The target is bacterial tRNA pseudouridine synthase A.

Target sequence: MDKENIALVISYDGTQFRGWQAQKKPPVRTVESVLVPAIEKVANHSIELMCAGRTDAGVHARNQVVNFITTAKRSDYSWIRGINTNLPDDCAITEVRRMPLDFHARYSAKGRYYQYVIANLPYRSVMDRFYTTHINYPLDVVAMQQAANDLIGEHDFNAYRSSECQAPTSIREIFDIRLRQQGAYIYIDVHGNAFLHHMVRNIVGVLLKVGSGKAPVTYAKSVLESLDRKQGGITAPASGLFLDHIDY

Starting minibinder sequence: SFKEALEEVEDAHLKLVKKMDKYDYGEAEDLKVDSQEDAEKLQKAFKKTREQLIALIRYLKRQVEKEENQ

Folding the sequences together gives this model.
């Protein structure tokens, strides 16, 4: 049987998902839990799905990448149409790629690009409330950028992972963090090799404390060097976070 | 046959990356180590093993192609 390696680019609104990973006790609505059955319906056999970057509950993805090995022979149109027909309206396949058999969505990836979106307004941002984090106090974006610059490079990010993070290593590399402001919206772009559980959201939490003036621009570095998860700020809400794309 | 060997190594590679994935997320309960230094050594060993499996897969694919072109 000739095998094919099928990669899918997927987009999802994370609002009504309890994260990426399928769970059995209790079973909850996750992206994997809706995606795997939809793929298997088209493939007509069980598959093992590889994912480039798991996302937390409520976190969105513009261009997540997954792959699976199959003996099923389907056109690109059949894969896209067949899978999408079986997906809920908050998850869609946007592209199919045929990959070498040694391609792996996670281990072939060279980096991940995240974007965090803040609606910096004195009142609630009603129409985009599921796709932004609302901050009703002034933020000093210049100070936040200065603080973010100290996180660029390879470091032990133990202080920036969740207390629930079970990863056996916490060494990661951030290639760049760039903040820009456009009207009432602040965009935080984070590009790195891989990320720990809650890492981007914890970075944003620390940057918010700096931006509010409650902490100095050196605070992000101080937290980093402490290696102590308790030294960080809040974990920023999931609603503002997008997995934008994966570098291959 | 080369085709059978290729299928076996591809299956081994899939099993390896599944275990590596669980390990990286802290979900491989049978692979708890005592320190971050030891965890990094194990992770490097996994990555090196995957690289060798990929090299073998590429070699076996070339041999299968030779058989099919004869």
């Amino acid at each position: 049987m000739d095998k094919e390696n099928i990669a899918l680019v997927i987009s999802y609104d994370g609002t009504q998902f309890r994260g990426w990973q399928a769970q059995k006790k209790p079973p909850v609505r996750t992206v994997e839990s809706v995606l795997v059955p939809a793929i298997e319906k088209v493939a007509n056999h069980s598959i093992e799905l590889m994912c480039a970057g798991r996302t937390d509950a409520g976190v969105h993805a513009r261009n997540q990448v997954v792959n699976f090995i199959t003996t099923a022979k389907r056109s690109d149109y059949s894969w896209i149409r067949g899978i999408n027909t079986n997906l809920p309206d908050d998850c869609a396949i946007t592209e199919v790629r045929r990959m070498p058999l040694d391609f792996h969505a996670r281990y072939s990836a060279k980096g991940r690009y995240y974007q965090y979106v803040i609606a910096n307004l004195p009142y609630r941002s009603v129409m985009d409330r599921f796709y932004t984090t609302h901050i009703n106090y002034p933020l000093d974006v210049v100070a936040m950028q200065q603080a973010a610059n100290d996180l660029i490079g390879e470091h032990d990010f133990n202080a920036y992972r969740s207390s629930e993070c079970q990863a056996p290593t916490s060494i990661r590399e951030i290639f760049d963090i760039r903040l820009r402001q456009q009207g009432a919206y602040i965009y935080i772009d984070v590009h790195g090799n891989a990320f720990l559980h809650h890492m981007v959201r914890n970075i944003v939490g620390v940057l918010l404390k700096v931006g509010s003036g409650k902490a100095p621009v050196t605070y992000a570095k101080s937290v980093l060097e402490s290696l102590d998860r308790k030294q960080g700020g809040i974990t920023a809400p999931a609603s503002g976070l997008f997995l934008d794309h994966i570098d291959y | 046959s080369f085709k059978e060997a290729l299928e076996e190594v591809e299956d081994a590679h899939l099993k390896l990356v599944k275990k590596m994935d669980k390990y990286d997320y802290g979900e491989a309960e049978d692979l708890k180590v005592d320190s971050q230094e030891d965890a990094e050594k194990l992770q490097k060993a996994f990555k090196k093993t995957r690289e060798q499996l990929i090299a073998l897969i590429r070699y076996l694919k070339r041999q299968v192609e030779k058989e099919e072109n004869q």

All structures here are generated by a model, and every effect on binding is predicted from them rather than measured.

## Aspartate 21 to glutamate

Swapping aspartate 21 to glutamate, in the binder's first helix, gives a large predicted gain. Asp21 forms salt bridges with target Arg54 and Arg106, and a backbone hydrogen bond to target Tyr107. Glu21 keeps the links to Arg54 and Tyr107 but gives up Arg106, which now forms a hydrogen bond with binder Tyr25. Binder Glu27 also loses its hydrogen bond to target Gln21.

Glutamate carries the same charge one methylene farther out, and that reach may suit the arrangement of the arginines better, although the contacts alone do not explain the size of the gain. This design becomes the current lead.

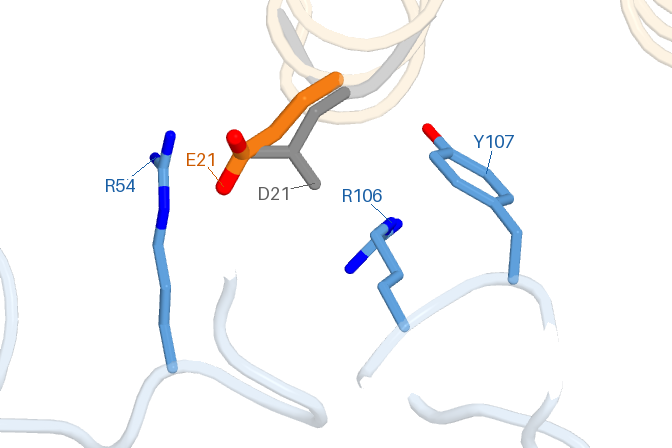
Aspartate 21 to glutamate beside target Arg54, Arg106 and Tyr107, with the old side chain in gray, the new one in orange and target residues in blue. Here and below, any dashes link polar atoms that lie close in one sampled model; the text counts only contacts that most of the models share.

## Tyrosine 23 to phenylalanine

With tyrosine 23 changed to phenylalanine, the design is more likely to bind, by the model. Either ring rests against target Pro168 from the first helix, a common pairing of an aromatic face with proline. Only the hydroxyl is removed, which may spare the binder the cost of partly burying a polar group without a partner. Phe23 joins Glu21 in the current lead.

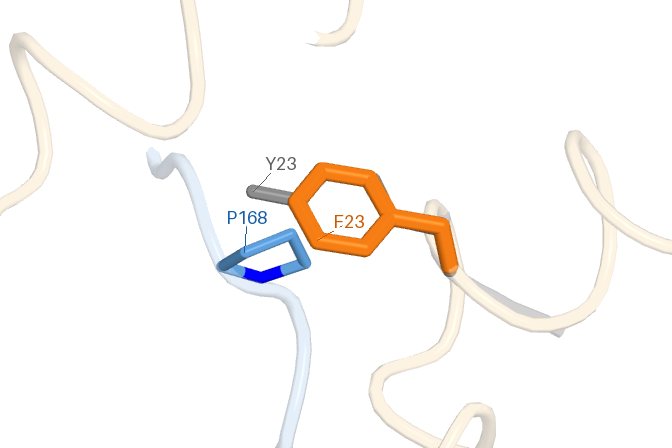
Tyrosine 23 to phenylalanine, with target Pro168.

## Glutamine 36 to lysine

In the second helix, glutamine 36 to lysine brings a large predicted loss. Gln36 hydrogen-bonds to target Asp156 and Ser170, including the serine's backbone, and lies against Thr169 and Ile171. Lys36 makes a salt bridge with Asp156 and still touches Ile171, but the rest is gone.

An amide can both donate and accept hydrogen bonds, whereas lysine's ammonium group only donates. The new charge pair seems a poor exchange for that network, and Gln36 stays.

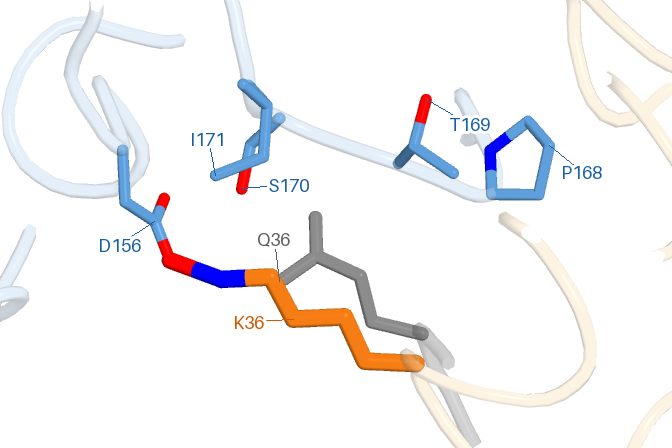
Glutamine 36 to lysine among target Asp156, Pro168, Thr169, Ser170 and Ile171.

## Methionine 20 to aspartate

Changing methionine 20 to aspartate makes the design much less likely to bind, by the model. Met20, in the first helix, packs against target Tyr107 and makes a backbone hydrogen bond to it. With Asp20, the binder cannot be placed reliably on the target. A short, charged side chain is probably ill suited to covering an aromatic ring, and the current lead keeps its methionine.

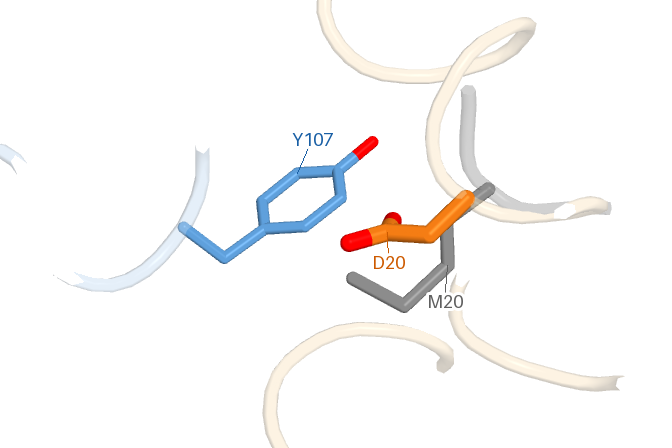
Methionine 20 to aspartate near target Tyr107, with the variant overlaid on the earlier design's pose.

## Glutamate 10 to tryptophan

Glutamate 10 to tryptophan, also in the first helix, results in a large predicted loss. Glu10 forms a salt bridge with target Lys3. Trp10 instead lies against target Ile69 and Leu101, and the binder shifts on the target. The bulky ring may gain its hydrophobic contacts at the expense of the wider fit. The swap is dropped.

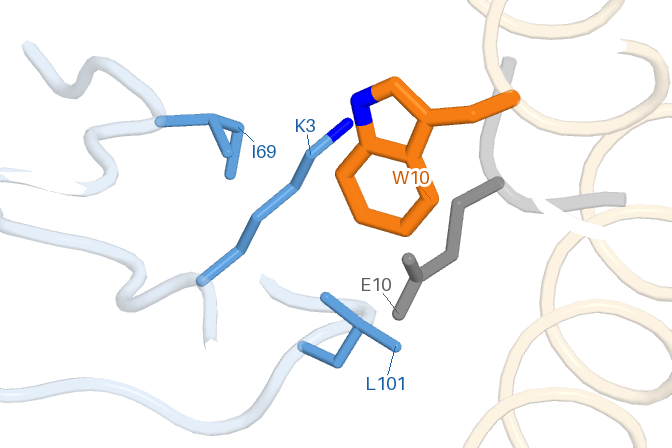
Glutamate 10 to tryptophan, with target Lys3, Ile69 and Leu101.

## Glutamate 27 to tryptophan

Swapping glutamate 27 to tryptophan, in the loop between the binder's helices, leaves the design far less likely to bind, by the model. Glu27 pairs with target Arg54, while the variant has no dependable modelled position. Removing the acid forfeits that salt bridge, and a large ring may also be hard to accommodate here. Glu27 is retained.

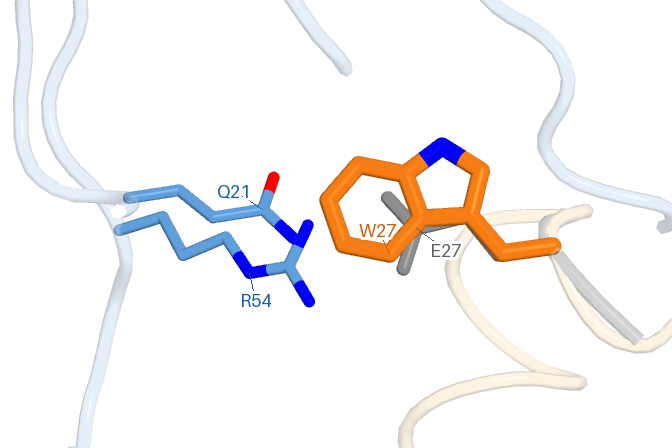
Glutamate 27 to tryptophan near target Gln21 and Arg54, with the variant superimposed on the earlier design's pose.

## Arginine 50 to leucine

Arginine 50 to leucine produces a large predicted loss. From the second helix, Arg50 hydrogen-bonds to the backbone of target Asp102 and lies against target Tyr107. The model finds no convincing placement for the leucine variant. Leucine offers hydrophobic surface but lacks arginine's reach and hydrogen-bond donors, which suggests that nonpolar contact alone is not enough here. The current lead is unchanged.

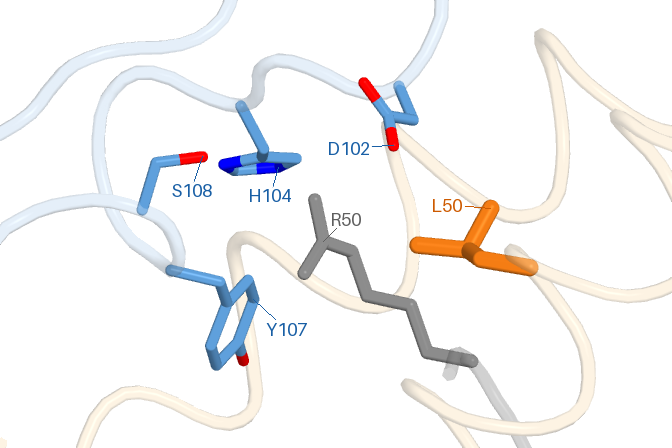
Arginine 50 to leucine, with target Asp102, His104, Tyr107 and Ser108.

## Lysine 3 to tyrosine

Near the start of the binder's first helix, lysine 3 to tyrosine causes a large predicted loss. Binder Lys3 only grazes target Met1, yet with Tyr3 the arrangement of the complex becomes uncertain. So faint a contact does not explain the result. The lysine stays.

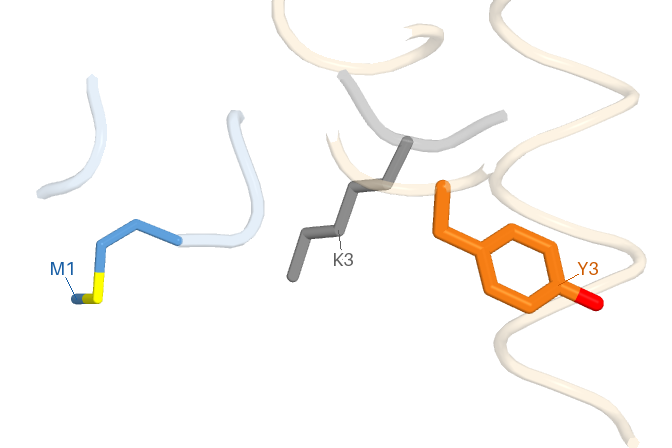
Binder lysine 3 to tyrosine near target Met1, with the variant laid over the earlier design's pose.

## Isoleucine 54 to leucine

Isoleucine 54 to leucine leaves predicted binding about the same. Both side chains pack against target Asp102 from the second helix. They are equal in size and differ in where they branch, a detail this contact appears to tolerate. The current lead keeps Ile54.

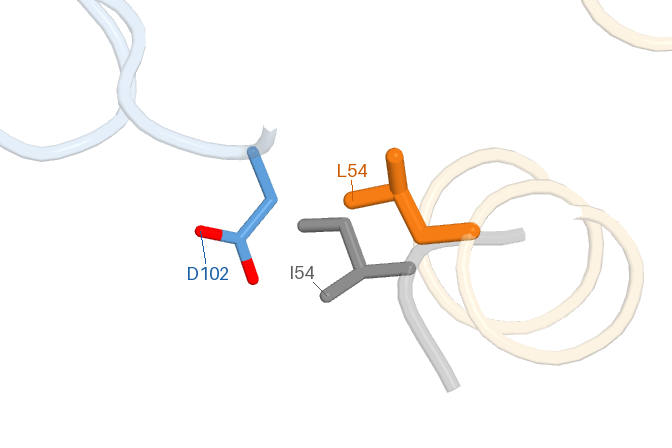
Isoleucine 54 to leucine beside target Asp102.

## Isoleucine 57 to methionine

A turn farther along the second helix, isoleucine 57 to methionine yields a predicted gain. Ile57 has no consistent contact with the target, whereas Met57 settles against target Leu101 and Asp102. Methionine is longer, unbranched and flexible, so it plausibly spans a gap to this target loop that isoleucine leaves open. The current lead now carries Glu21, Phe23 and Met57.

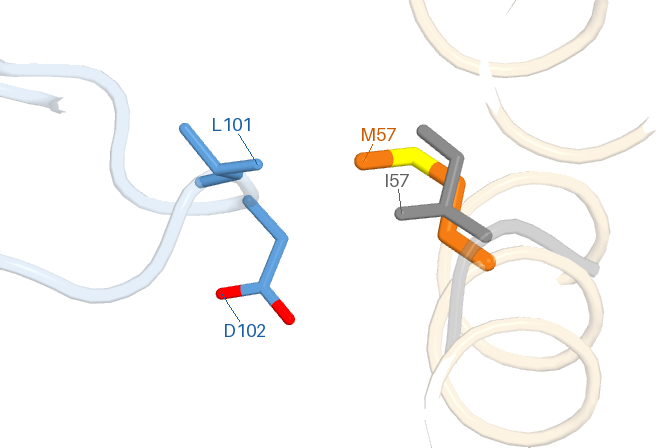
Isoleucine 57 to methionine, with target Leu101 and Asp102.

## Aspartate 24 to glutamate

Lengthening aspartate 24 to glutamate, in the first helix, makes the design less likely to bind, by the model. Both acids form a salt bridge with target Arg106 and a hydrogen bond to target Tyr107. However, the packing moves from Arg106 to Tyr107, and binder Met20 loses its backbone hydrogen bond to that tyrosine.

The extra methylene that is favored at position 21 seems here to disturb a neighboring contact. Asp24 is kept.

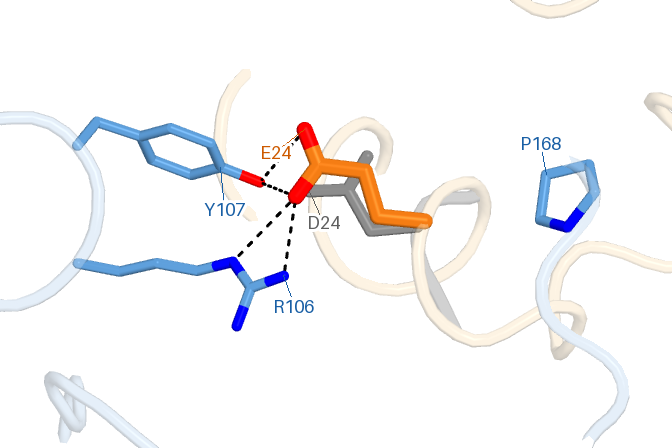
Aspartate 24 to glutamate among target Arg106, Tyr107 and Pro168.

## Glutamine 43 to histidine

Glutamine 43 to histidine comes out as a predicted loss. Gln43, in the second helix, hydrogen-bonds to target Thr169, while His43 makes no lasting contact with the target. Histidine can form hydrogen bonds too, but its rigid ring may be unable to present them at the needed distance and angle. The swap is not carried forward.

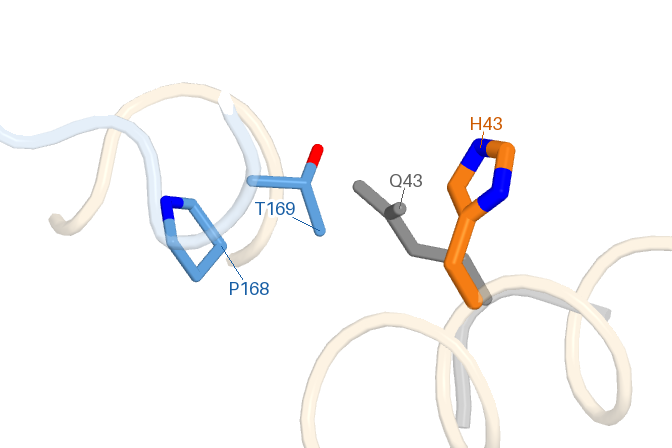
Glutamine 43 to histidine, with target Pro168 and Thr169.

## Glutamate 27 to isoleucine

Back in the binder's loop, glutamate 27 to isoleucine gives a predicted loss. The salt bridge to target Arg54 disappears, and Ile27 finds no steady partner in its place. Isoleucine and tryptophan both fall short of glutamate, pointing to the missing charge as a shared cause, with bulk perhaps adding to tryptophan's larger penalty. Glu27 again stays.

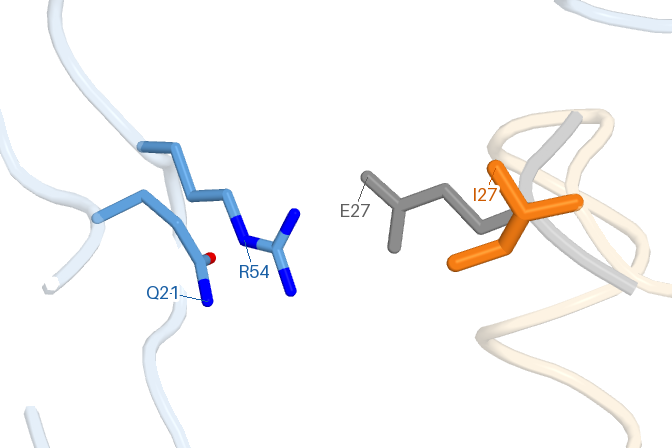
Glutamate 27 to isoleucine, with target Gln21 and Arg54.

## Arginine 62 to lysine

After swapping arginine 62 to lysine, the design is about as likely to bind as the current lead, by the model. Neither residue engages the target consistently from this spot late in the second helix, and the positive charge is preserved, which fits the neutral result. Arg62 remains.

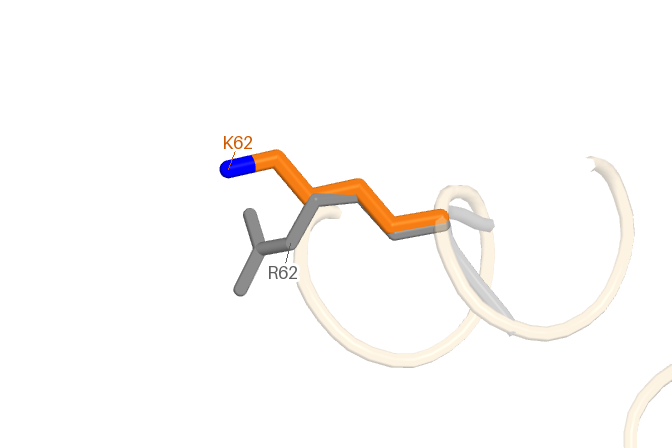
Arginine 62 to lysine, with no target residue near enough to be drawn.

## Tyrosine 25 to glutamine

Tyrosine 25 to glutamine, at the end of the first helix, leads to a predicted loss. Tyr25 packs against target Arg54 and Arg106 and hydrogen-bonds to the latter, whereas Gln25 offers only a hydrogen bond to Arg54. Nearby, binder Glu21 loses its salt bridge with Arg54, and binder Asp24 no longer packs against Arg106.

New packing, of binder His13 on target Asp102 and of Glu21 on target Tyr107, apparently fails to compensate. The aromatic ring may hold the arginines where the binder's acids can engage them. Tyr25 is retained.

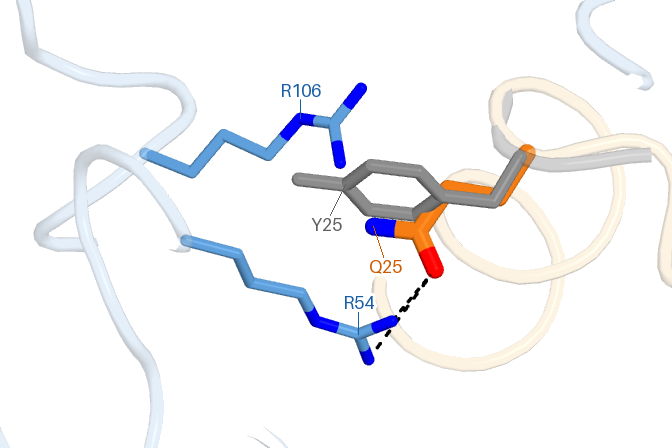
Tyrosine 25 to glutamine beside target Arg54 and Arg106.

## Alanine 5 to leucine

Alanine 5 to leucine makes essentially no predicted difference. Early in the first helix, neither side chain keeps up a contact with the target, so the added hydrophobic surface presumably has nothing there to cover. The current lead keeps Ala5.

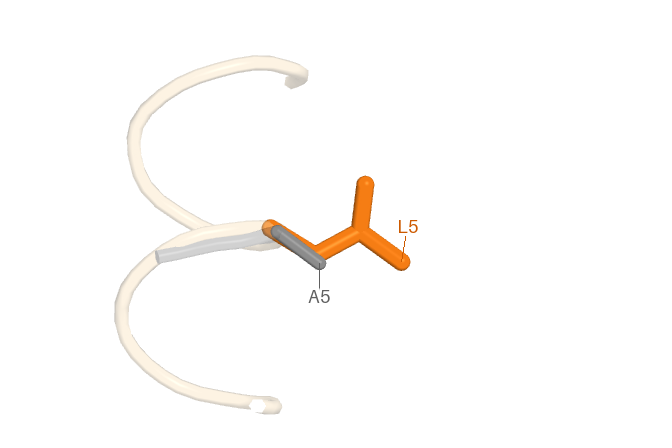
Alanine 5 to leucine, with no target residue close enough to show.

## What the target asks of a binder

The best design of the series combines aspartate 21 to glutamate, tyrosine 23 to phenylalanine and isoleucine 57 to methionine. By the model, it is far more likely to bind than the starting design, and its interface is predicted with confidence.

Final sequence: SFKEALEEVEDAHLKLVKKMEKFDYGEAEDLKVDSQEDAEKLQKAFKKTREQLIALMRYLKRQVEKEENQ

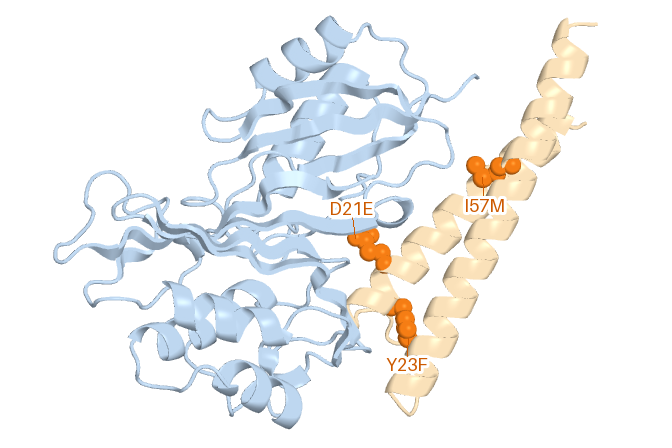
The whole final complex, with the target in pale blue, the binder in pale orange and the side chains that differ from the start as orange spheres.

Facing target Arg54 and Arg106, the predictions favor acids grouped around the binder's aromatic Tyr25. Length matters as well as charge: glutamate is preferred at 21 and aspartate at 24, while Glu27 adds a salt bridge from the loop. Beside this cluster, target Tyr107 is covered by binder Val17, Met20 and Arg50, with a long nonpolar side chain favored at 20 and a long hydrogen-bond donor at 50.

Along the target stretch from Pro168 to Ile171, the model prefers a plain aromatic ring at binder position 23 and glutamine's flexible amide at 36 and 43. At target Leu101 and Asp102, it favors methionine's reach at 57 and accepts isoleucine or leucine at 54. Binder Leu14, Lys18 and Arg58 also meet target Met50, Glu48 and Asp102, respectively, though no swap tests them.

The predictions argue against a short acid at 20, lysine at 36, histidine at 43, loss of the ring at 25, and hydrophobic replacements for the charged residues at 10, 27 and 50. The swaps at 5 and 62, which lack steady target contacts, change little, but the predicted loss with tyrosine at 3 cautions against assuming that a peripheral position is free to vary.